# Interface edits to an antibody Fv against a PvuRts1 I-like protein

The target is the PvuRts1 I-like SET and RING associated domain-containing protein from Clostridium perfringens.

Target sequence: MGNSVKYGIKRNCGDIDSNIRFKYIYEVCNSFGKNYKGFQRGYCNLPFEEEYALWFPKFYENSIWKNELRDNKKFIFEKFIGDLSKSLEMLEDNIAKHRAKRVVFTKKNGMYEFIGIYEIQPEMSRKEGCSVYKRINETIEKIND

Starting Fv, with VH and VL each numbered sequentially: VH: QVQLQESGPGLVKPSETLSLTCTVSGFSLSGYFWHWVRQAPGKGLEWLGVISYEGKTLYNTPFTSRLTISVDTSKNQFSLKLSSVTAADTAVYYCAREYGEYIDHWGQGTLVTVSS VL: EIVLTQSPDFQSVTPKEKVTITCRASQSVEDDLHWYQQKPDQSPKLLIKHASFLASGIPSRFSGSGSGTDFTLTINSLEAEDAATYYCQQSDSDELTFGQGTKLEIK

Predicted starting complex, target first:
Amino acid sequence: MGNSVKYGIKRNCGDIDSNIRFKYIYEVCNSFGKNYKGFQRGYCNLPFEEEYALWFPKFYENSIWKNELRDNKKFIFEKFIGDLSKSLEMLEDNIAKHRAKRVVFTKKNGMYEFIGIYEIQPEMSRKEGCSVYKRINETIEKIND
Amino acid sequence: QVQLQESGPGLVKPSETLSLTCTVSGFSLSGYFWHWVRQAPGKGLEWLGVISYEGKTLYNTPFTSRLTISVDTSKNQFSLKLSSVTAADTAVYYCAREYGEYIDHWGQGTLVTVSS
Amino acid sequence: EIVLTQSPDFQSVTPKEKVTITCRASQSVEDDLHWYQQKPDQSPKLLIKHASFLASGIPSRFSGSGSGTDFTLTINSLEAEDAATYYCQQSDSDELTFGQGTKLEIK
Repeated sequence: MGNSVKYGIKRNCGDIDSNIRFKYIYEVCNSFGKNYKGFQRGYCNLPFEEEYALWFPKFYENSIWKNELRDNKKFIFEKFIGDLSKSLEMLEDNIAKHRAKRVVFTKKNGMYEFIGIYEIQPEMSRKEGCSVYKRINETIEKIND
Repeated sequence: QVQLQESGPGLVKPSETLSLTCTVSGFSLSGYFWHWVRQAPGKGLEWLGVISYEGKTLYNTPFTSRLTISVDTSKNQFSLKLSSVTAADTAVYYCAREYGEYIDHWGQGTLVTVSS
Repeated sequence: EIVLTQSPDFQSVTPKEKVTITCRASQSVEDDLHWYQQKPDQSPKLLIKHASFLASGIPSRFSGSGSGTDFTLTINSLEAEDAATYYCQQSDSDELTFGQGTKLEIK
């Protein structure tokens, strides 16, 4: 086994301070303290960070998802459009979730890249009829080598 | 309305391969993860494995040498094969849908008996 | 492997009583713990997701609590239809595991 880079949540440091890239979702999750064997989900809770989860949204519309980055990456709009009843459940789950903050990576040129920490906006989400997240932090901190 | 229906032979001879298919109706396979779980008579639930709609799998460790899960998106189906079965593999087999790390829908279950 | 141990294995219960079922994980699963109900000769049904969130359509008499290693399912005022076997399940690992089950029967 090789050494792995570890990351954690710190108070706001300003700009996105590193070009953090990973090939696979589970590698990102494991760098934050999970212990996955290689099965990939698009979301996982962060260990030891009760308010946070990792999230790997795809930013295109298809028959299942409508996810958008808006206002120069300040907002993420998420809508599951494959099943209306599940979409409504997902909206209320996202608003009620204990883990209201999302550490977001998205795939660009074959690699997952950190784009910010986002927080669910309950009032805006209900107004829009989809989950709306506002970027609250542009950095994460490397905590181990 | 999402429905999952298991199908396959109810009786399998020892040393042969158990083969089941889950047909998903009312919903596409895409966007979800698909599980096989079994329950021996009078016993608890035992997780067998998962497949993504893109074909990636993870199997419960004791089954890695005998278990194959596959997906056919054109038929909206996913399948289980368990080789070299014994009487210990007699169980009700469930297919199941996962969203958000939990299973939100279960099939009806089908009893498979391994007997000479 | 993360082992989930439920208590009790079996409980005979009276309608209107408050019923508590516990699930203990062999290591922290954070809030990645879910509860299912399985009535006789039926498939399991989701009750509680992520330790404490009620699944759609589940009566409010059901509730869940806990985090880390110790979790509780509570039925505040038992109804006869709640006679079933209850399972906890963790998803903190990418390999899922279930508790052994807790069977509730009506007196």

All structures and outcomes here are computed rather than measured, so the effects are likely but unconfirmed.

## Trial 1

What does VH Y32F/VL E30K do to the starting design?

Computed binding goes down, so the start remains the working design. VH Y32 grazes target F80 and K86, while phenylalanine rests against target I64. In CDR-L1, VL E30 touches target P47 and hydrogen-bonds to the F48 backbone. Lysine touches both residues but loses the bond. That loss or the reversed charge may be the cost, though the VH edit could contribute.

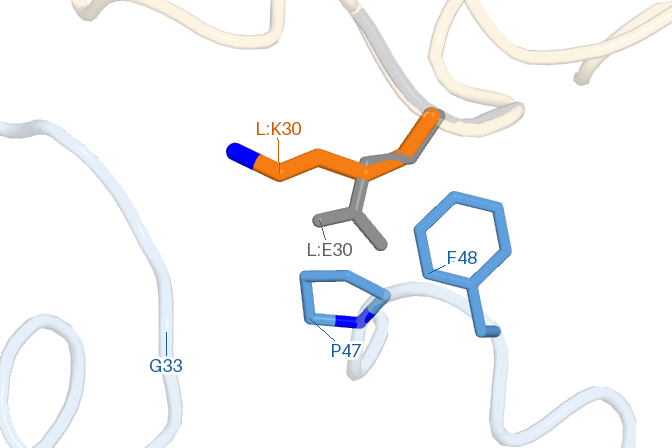
VL E30K near target G33, P47 and F48, with the old binder laid onto the new pose, the old side chain gray, the new one orange and target residues blue. These views use one predicted model apiece and draw its polar contacts as dashes; the discussion ignores those that don't recur across predictions.

## Trial 2

How does VH E101K/VL D94E compare with the start?

It is predicted to bind more tightly and becomes the working design. In CDR-H3, VH K101 lies against target Y43, which glutamate only brushes. In CDR-L3, VL E94 keeps aspartate's hydrogen bonds to the target backbone at K37, G38 and F39, and its own backbone now bonds to target R41. The longer acid may let the loops fit together better.

Elsewhere, VH K56 gains contact with target G38 and F39, and VL H50 bonds to target H98, while VL D32 loses its salt bridge to target K34. Neither edit can be credited alone.

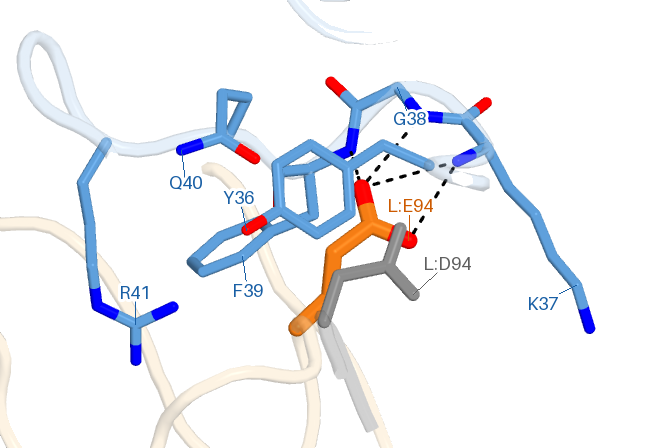
VL D94E beside the target stretch from Y36 to R41.

## Trial 3

What follows from VL E30T/F53L?

Predicted affinity is higher, and both edits are carried forward. VL E30 leans on target P47, whereas threonine sits against target N45 and hydrogen-bonds to it. A short hydroxyl side chain plausibly suits that amide. In CDR-L2, VL F53 rests on target A96 and H98, but leucine only skims D93, A96 and K97. VL D31 also loses its salt bridge to target R99. The new bond may offset these losses, although the edits are not separated.

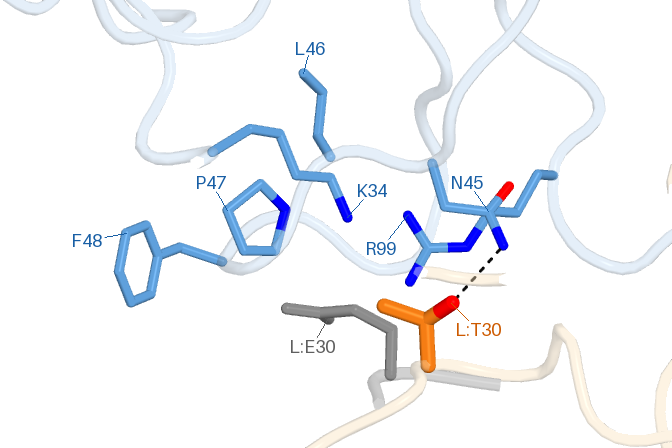
VL E30T with target K34, N45, P47 and R99.

## Trial 4

How does the working design respond to VL D92A/E94S?

The pair is expected to hurt and is not kept. VL A92 retains a backbone hydrogen bond to target Y36 but cannot replace aspartate's salt bridge to target K34. VL S94 bonds to target Q40, giving up glutamate's hold on the backbone from K37 to F39. The contacts of VH V50 with target F39 and VH Y102 with target K86 also disappear. This lysine-bearing target loop appears to favor acids in CDR-L3.

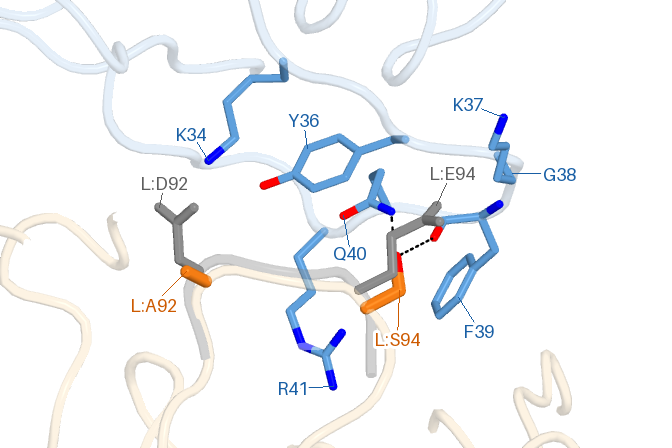
VL D92A/E94S with target K34 and Y36 through R41.

## Trial 5

What is the effect of VH Y99I/VL L96F?

Computed binding goes up, and this becomes the working design. VH Y99 contacts target W65, K86 and M90, while the compact, nonpolar isoleucine settles against target F80. VL L96 hardly reaches target R41, but phenylalanine lies against it, and aromatic rings generally pair well with arginine's flat charged group.

VH E98 and VH K101 also close in on target R41, and VH R97 no longer sits near the like charge of target K86, though VH S30 loosens from target I64. A snugger enclosure of the arginine may explain the pair's gain.

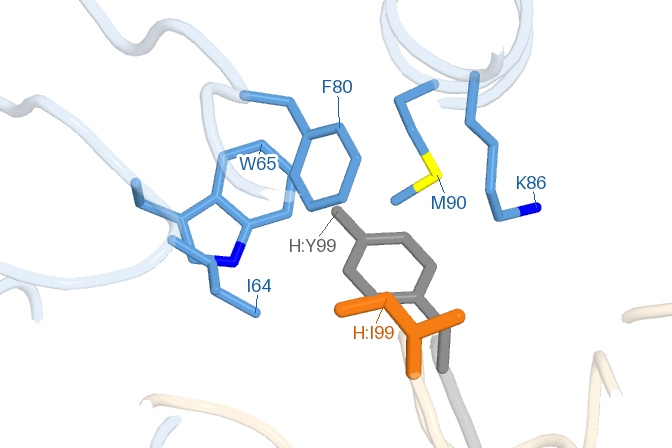
VH Y99I among target I64, W65, F80, K86 and M90.

## Trial 6

Does VH S30N/Y102N alter predicted binding?

The pair is predicted to be neutral, so the working design stands. VH S30 only grazes target I64, while asparagine makes a backbone hydrogen bond to target S63. VH Y102 bonds to target K86, but the shorter asparagine finds no stable partner. A bond gained may balance a bond lost.

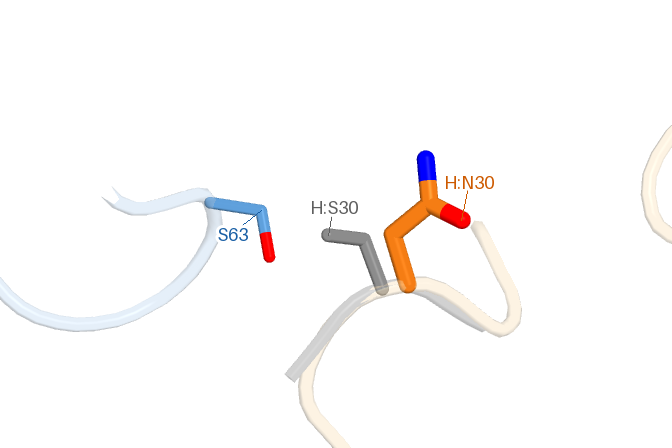
VH S30N beside target S63.

## Trial 7

What happens with VH F33Y/T57I?

Predicted affinity is about the same, and neither edit is kept. Either ring at VH 33 rests against target F39 and R41, so the added hydroxyl seems to matter little. In CDR-H2, both threonine and isoleucine at VH 57 merely brush target F39, leaving little for a more hydrophobic side chain to gain.

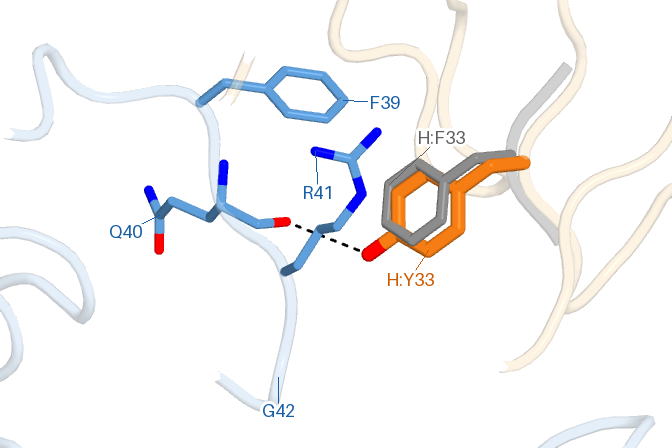
VH F33Y with target F39, Q40, R41 and G42.

## Trial 8

How does VH F33Y/K101I fare?

Computed binding is essentially unchanged, and the working design stays. VH Y33 keeps the ring contacts and this time hydrogen-bonds to the target Q40 backbone. VH 101 trades lysine's contact with target R41 for isoleucine's with target Y43. A positive charge there seems dispensable, and the new bond may only repay the cost of taking a hydroxyl out of water.

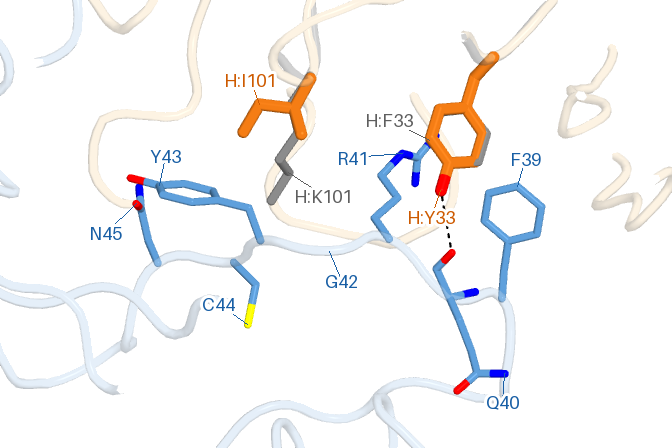
VH F33Y/K101I along the target stretch from F39 to N45.

## Trial 9

What does VL A55Y/E94I do?

The variant is predicted to bind more weakly and is set aside. VL A55 scarcely meets target E89, whereas tyrosine rests on it and bonds to target K86, which loses its bond to VH Y102. VL I94 contacts target F39, Q40 and R41, but its hydrocarbon side chain cannot accept hydrogen bonds from the target backbone as glutamate does. Serine loses the same bonds in trial 4, which points to VL 94 as a likely cause without isolating it.

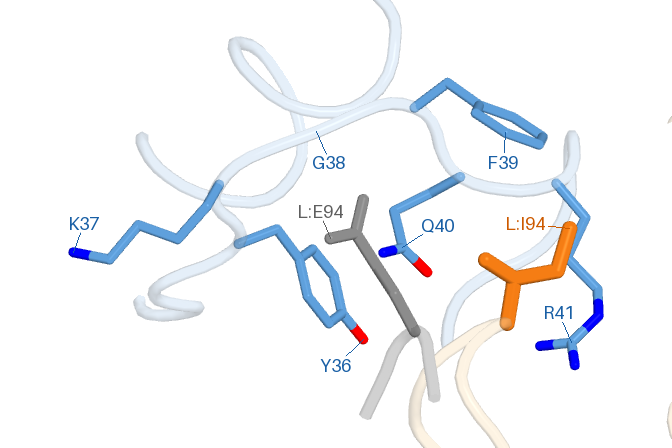
VL E94I next to target Y36 through R41.

## Trial 10

Where does VH L58F/VL T30S leave predicted affinity?

It stays about level, and the edits are not adopted. VH F58 keeps leucine's contact with target F39 and also reaches K37. VL T30 touches target N45 and R99 and bonds to N45, while serine stays against N45 but bonds to R99. Either small hydroxyl residue seems able to find a polar partner here.

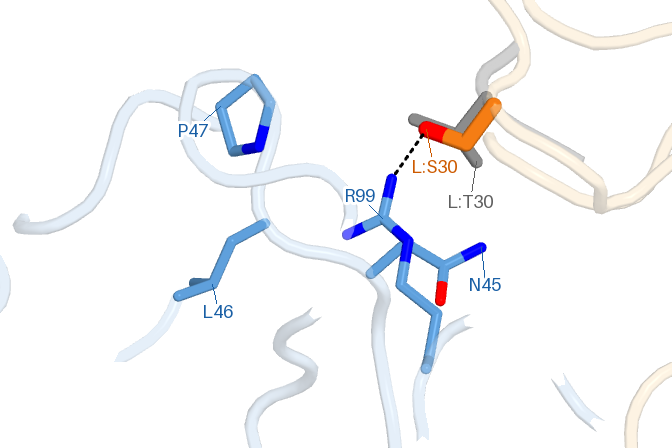
VL T30S near target N45, L46, P47 and R99.

## Trial 11

What comes of VH S30V/L58M?

These edits are expected neither to help nor to hurt, and are left out. VH V30 remains at the fringe, as serine does, lightly touching target S63 and I64. VH M58 takes over leucine's contact with target F39. Together with trial 10, this suggests that VH 58 accepts nonpolar side chains of several shapes.

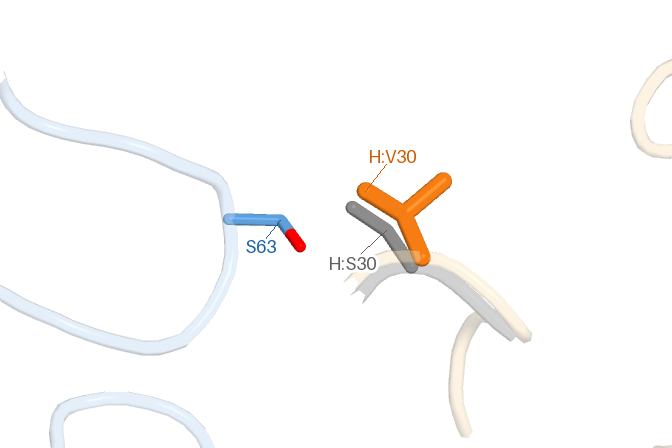
VH S30V beside target S63.

## Trial 12

Does VH V50I/VL D31E shift computed binding?

It hardly moves, so the working design is retained. Each edit adds a carbon. VH I50 meets target F39 just as valine does. VL D31 hydrogen-bonds to target N45, whereas the longer glutamate forms a salt bridge with target R99. Meanwhile VH E98 and VH K101 fit less closely around target R41, and these changes may cancel.

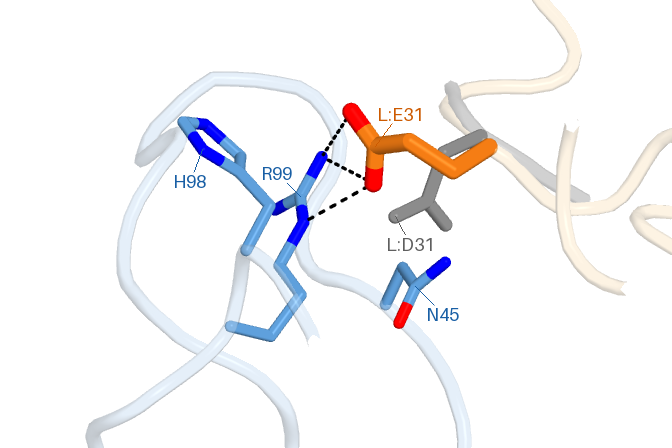
VL D31E with target N45, H98 and R99.

## Trial 13

How does VH L58F/K101L compare with the working design?

It is predicted to bind about as tightly and is not carried forward. VH F58 preserves the contact with target F39. VH L101 lies against target R41, as lysine does, and also meets Y43. Since isoleucine is tolerated too, lysine probably serves here through its hydrocarbon stem more than its charge.

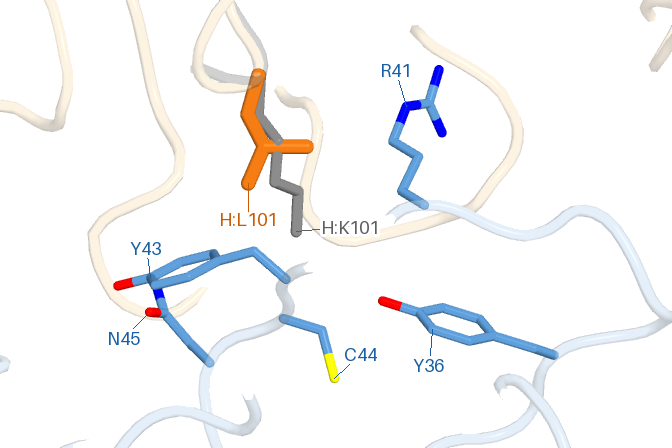
VH K101L among target Y36, R41, Y43, C44 and N45.

## Trial 14

What is the result of VH F33N/E98R?

Predicted affinity is far lower, and the pair is dropped. VH F33 covers target F39 and R41, but the small, polar asparagine only grazes R41. VH E98 forms a salt bridge with target R41, while arginine brings a like charge and makes little contact. VH K101 also leaves target R41, and VH Y102 loses its bond to target K86. Removing both aromatic cover and a countercharge from the target arginine plausibly explains the size of the fall.

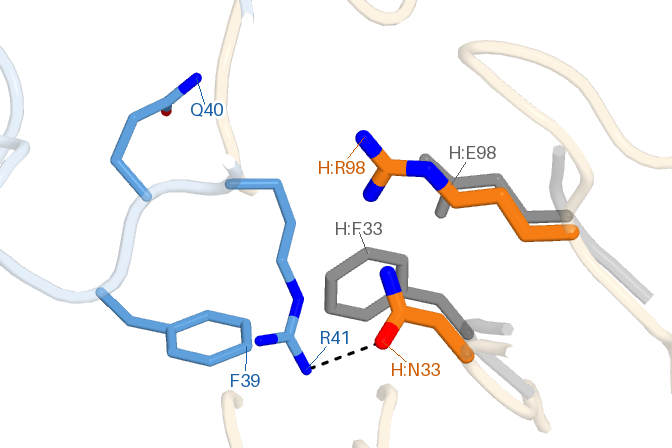
VH F33N/E98R with target F39, Q40 and R41.

## Trial 15

What about VH E98I/VL L53H?

The pair is predicted to be deleterious, and the working design holds. VH I98 loses the salt bridge to target R41 and makes no lasting contact. VH F33 slips off that arginine too, and the bond from VH Y102 to target K86 goes. VL 53 moves from target D93 as leucine to A96 and K97 as histidine. Its share is unknown, but both trials replacing VH E98 lower computed binding, suggesting that the acid matters.

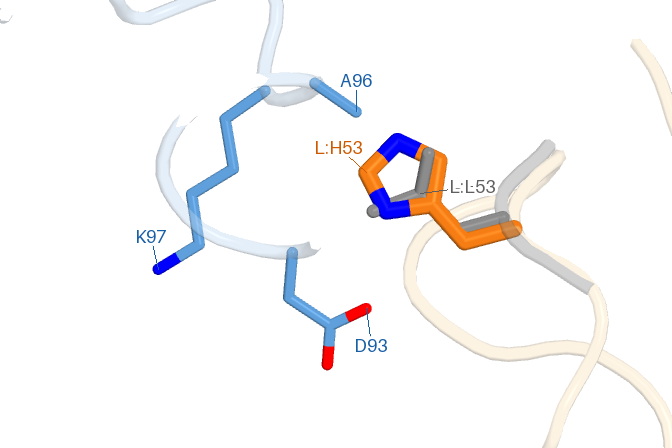
VL L53H near target D93, A96 and K97.

## Trial 16

What effect does VH F27H/VL A55K have?

Computed binding stays much the same, and the edits are not taken up. VH F27 only skims target G82, and histidine has no persistent contact. VL K55 brushes target E89, as alanine does, without forming a salt bridge. VH K101 loses its contact with target R41 at no evident cost. The edited side chains seem too loosely engaged to matter much.

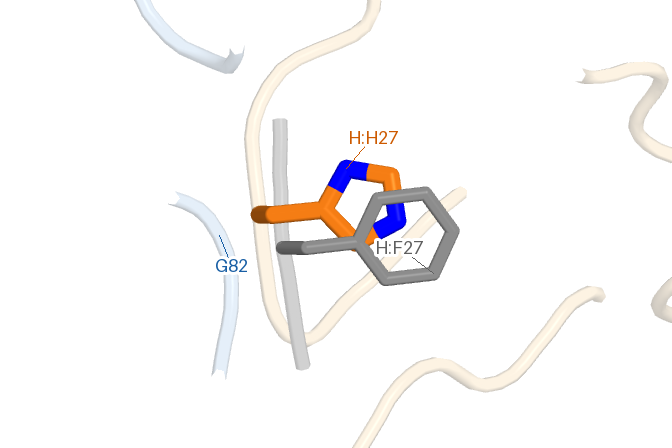
VH F27H beside target G82.

## The resulting design and what the target favors

The best design overall is the working design from trial 5. It carries VH Y99I/E101K and VL E30T/F53L/D94E/L96F, and is predicted to bind far more tightly than the start, with a confidently modelled interface.

Final sequences: VH: QVQLQESGPGLVKPSETLSLTCTVSGFSLSGYFWHWVRQAPGKGLEWLGVISYEGKTLYNTPFTSRLTISVDTSKNQFSLKLSSVTAADTAVYYCAREIGKYIDHWGQGTLVTVSS VL: EIVLTQSPDFQSVTPKEKVTITCRASQSVTDDLHWYQQKPDQSPKLLIKHASLLASGIPSRFSGSGSGTDFTLTINSLEAEDAATYYCQQSDSEEFTFGQGTKLEIK

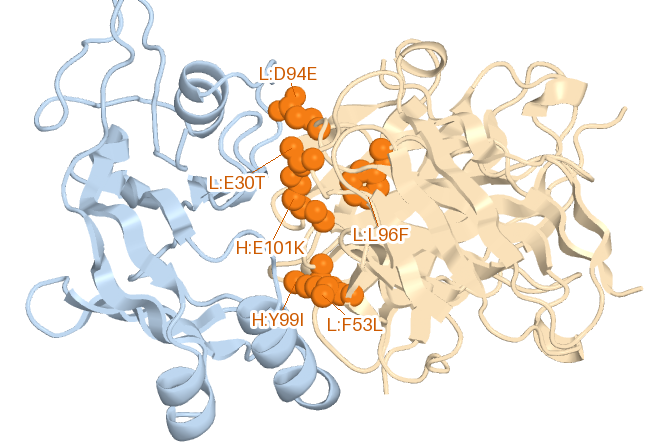
The whole final complex, with the target pale blue, the binder pale orange and side chains that differ from the start as orange spheres.

Because the edits come in pairs, preferences at single positions are inferences. Above all, the predictions favor surrounding target F39 and R41. That means an acid at VH 98, aromatic rings at VH 33 and VL 96, nonpolar side chains at VH 50 and VH 58, and lysine, leucine or isoleucine at VH 101. They also favor an acid at VL 94, glutamate in the best design, to hold the target backbone from K37 to F39, with VL D92 opposite target K34.

Around that core, the predictions favor a small hydroxyl residue at VL 30 near target N45, leucine at VL 53 by target D93, and isoleucine at VH 99 against target F80. The substitutions tried at the peripheral VH 27, VH 30 and VH 57 make little predicted difference.

The changes to avoid, as modelled, are neutralizing or reversing VH E98, stripping the acids at VL 92 and VL 94, and probably removing the ring at VH 33 or placing lysine at VL 30.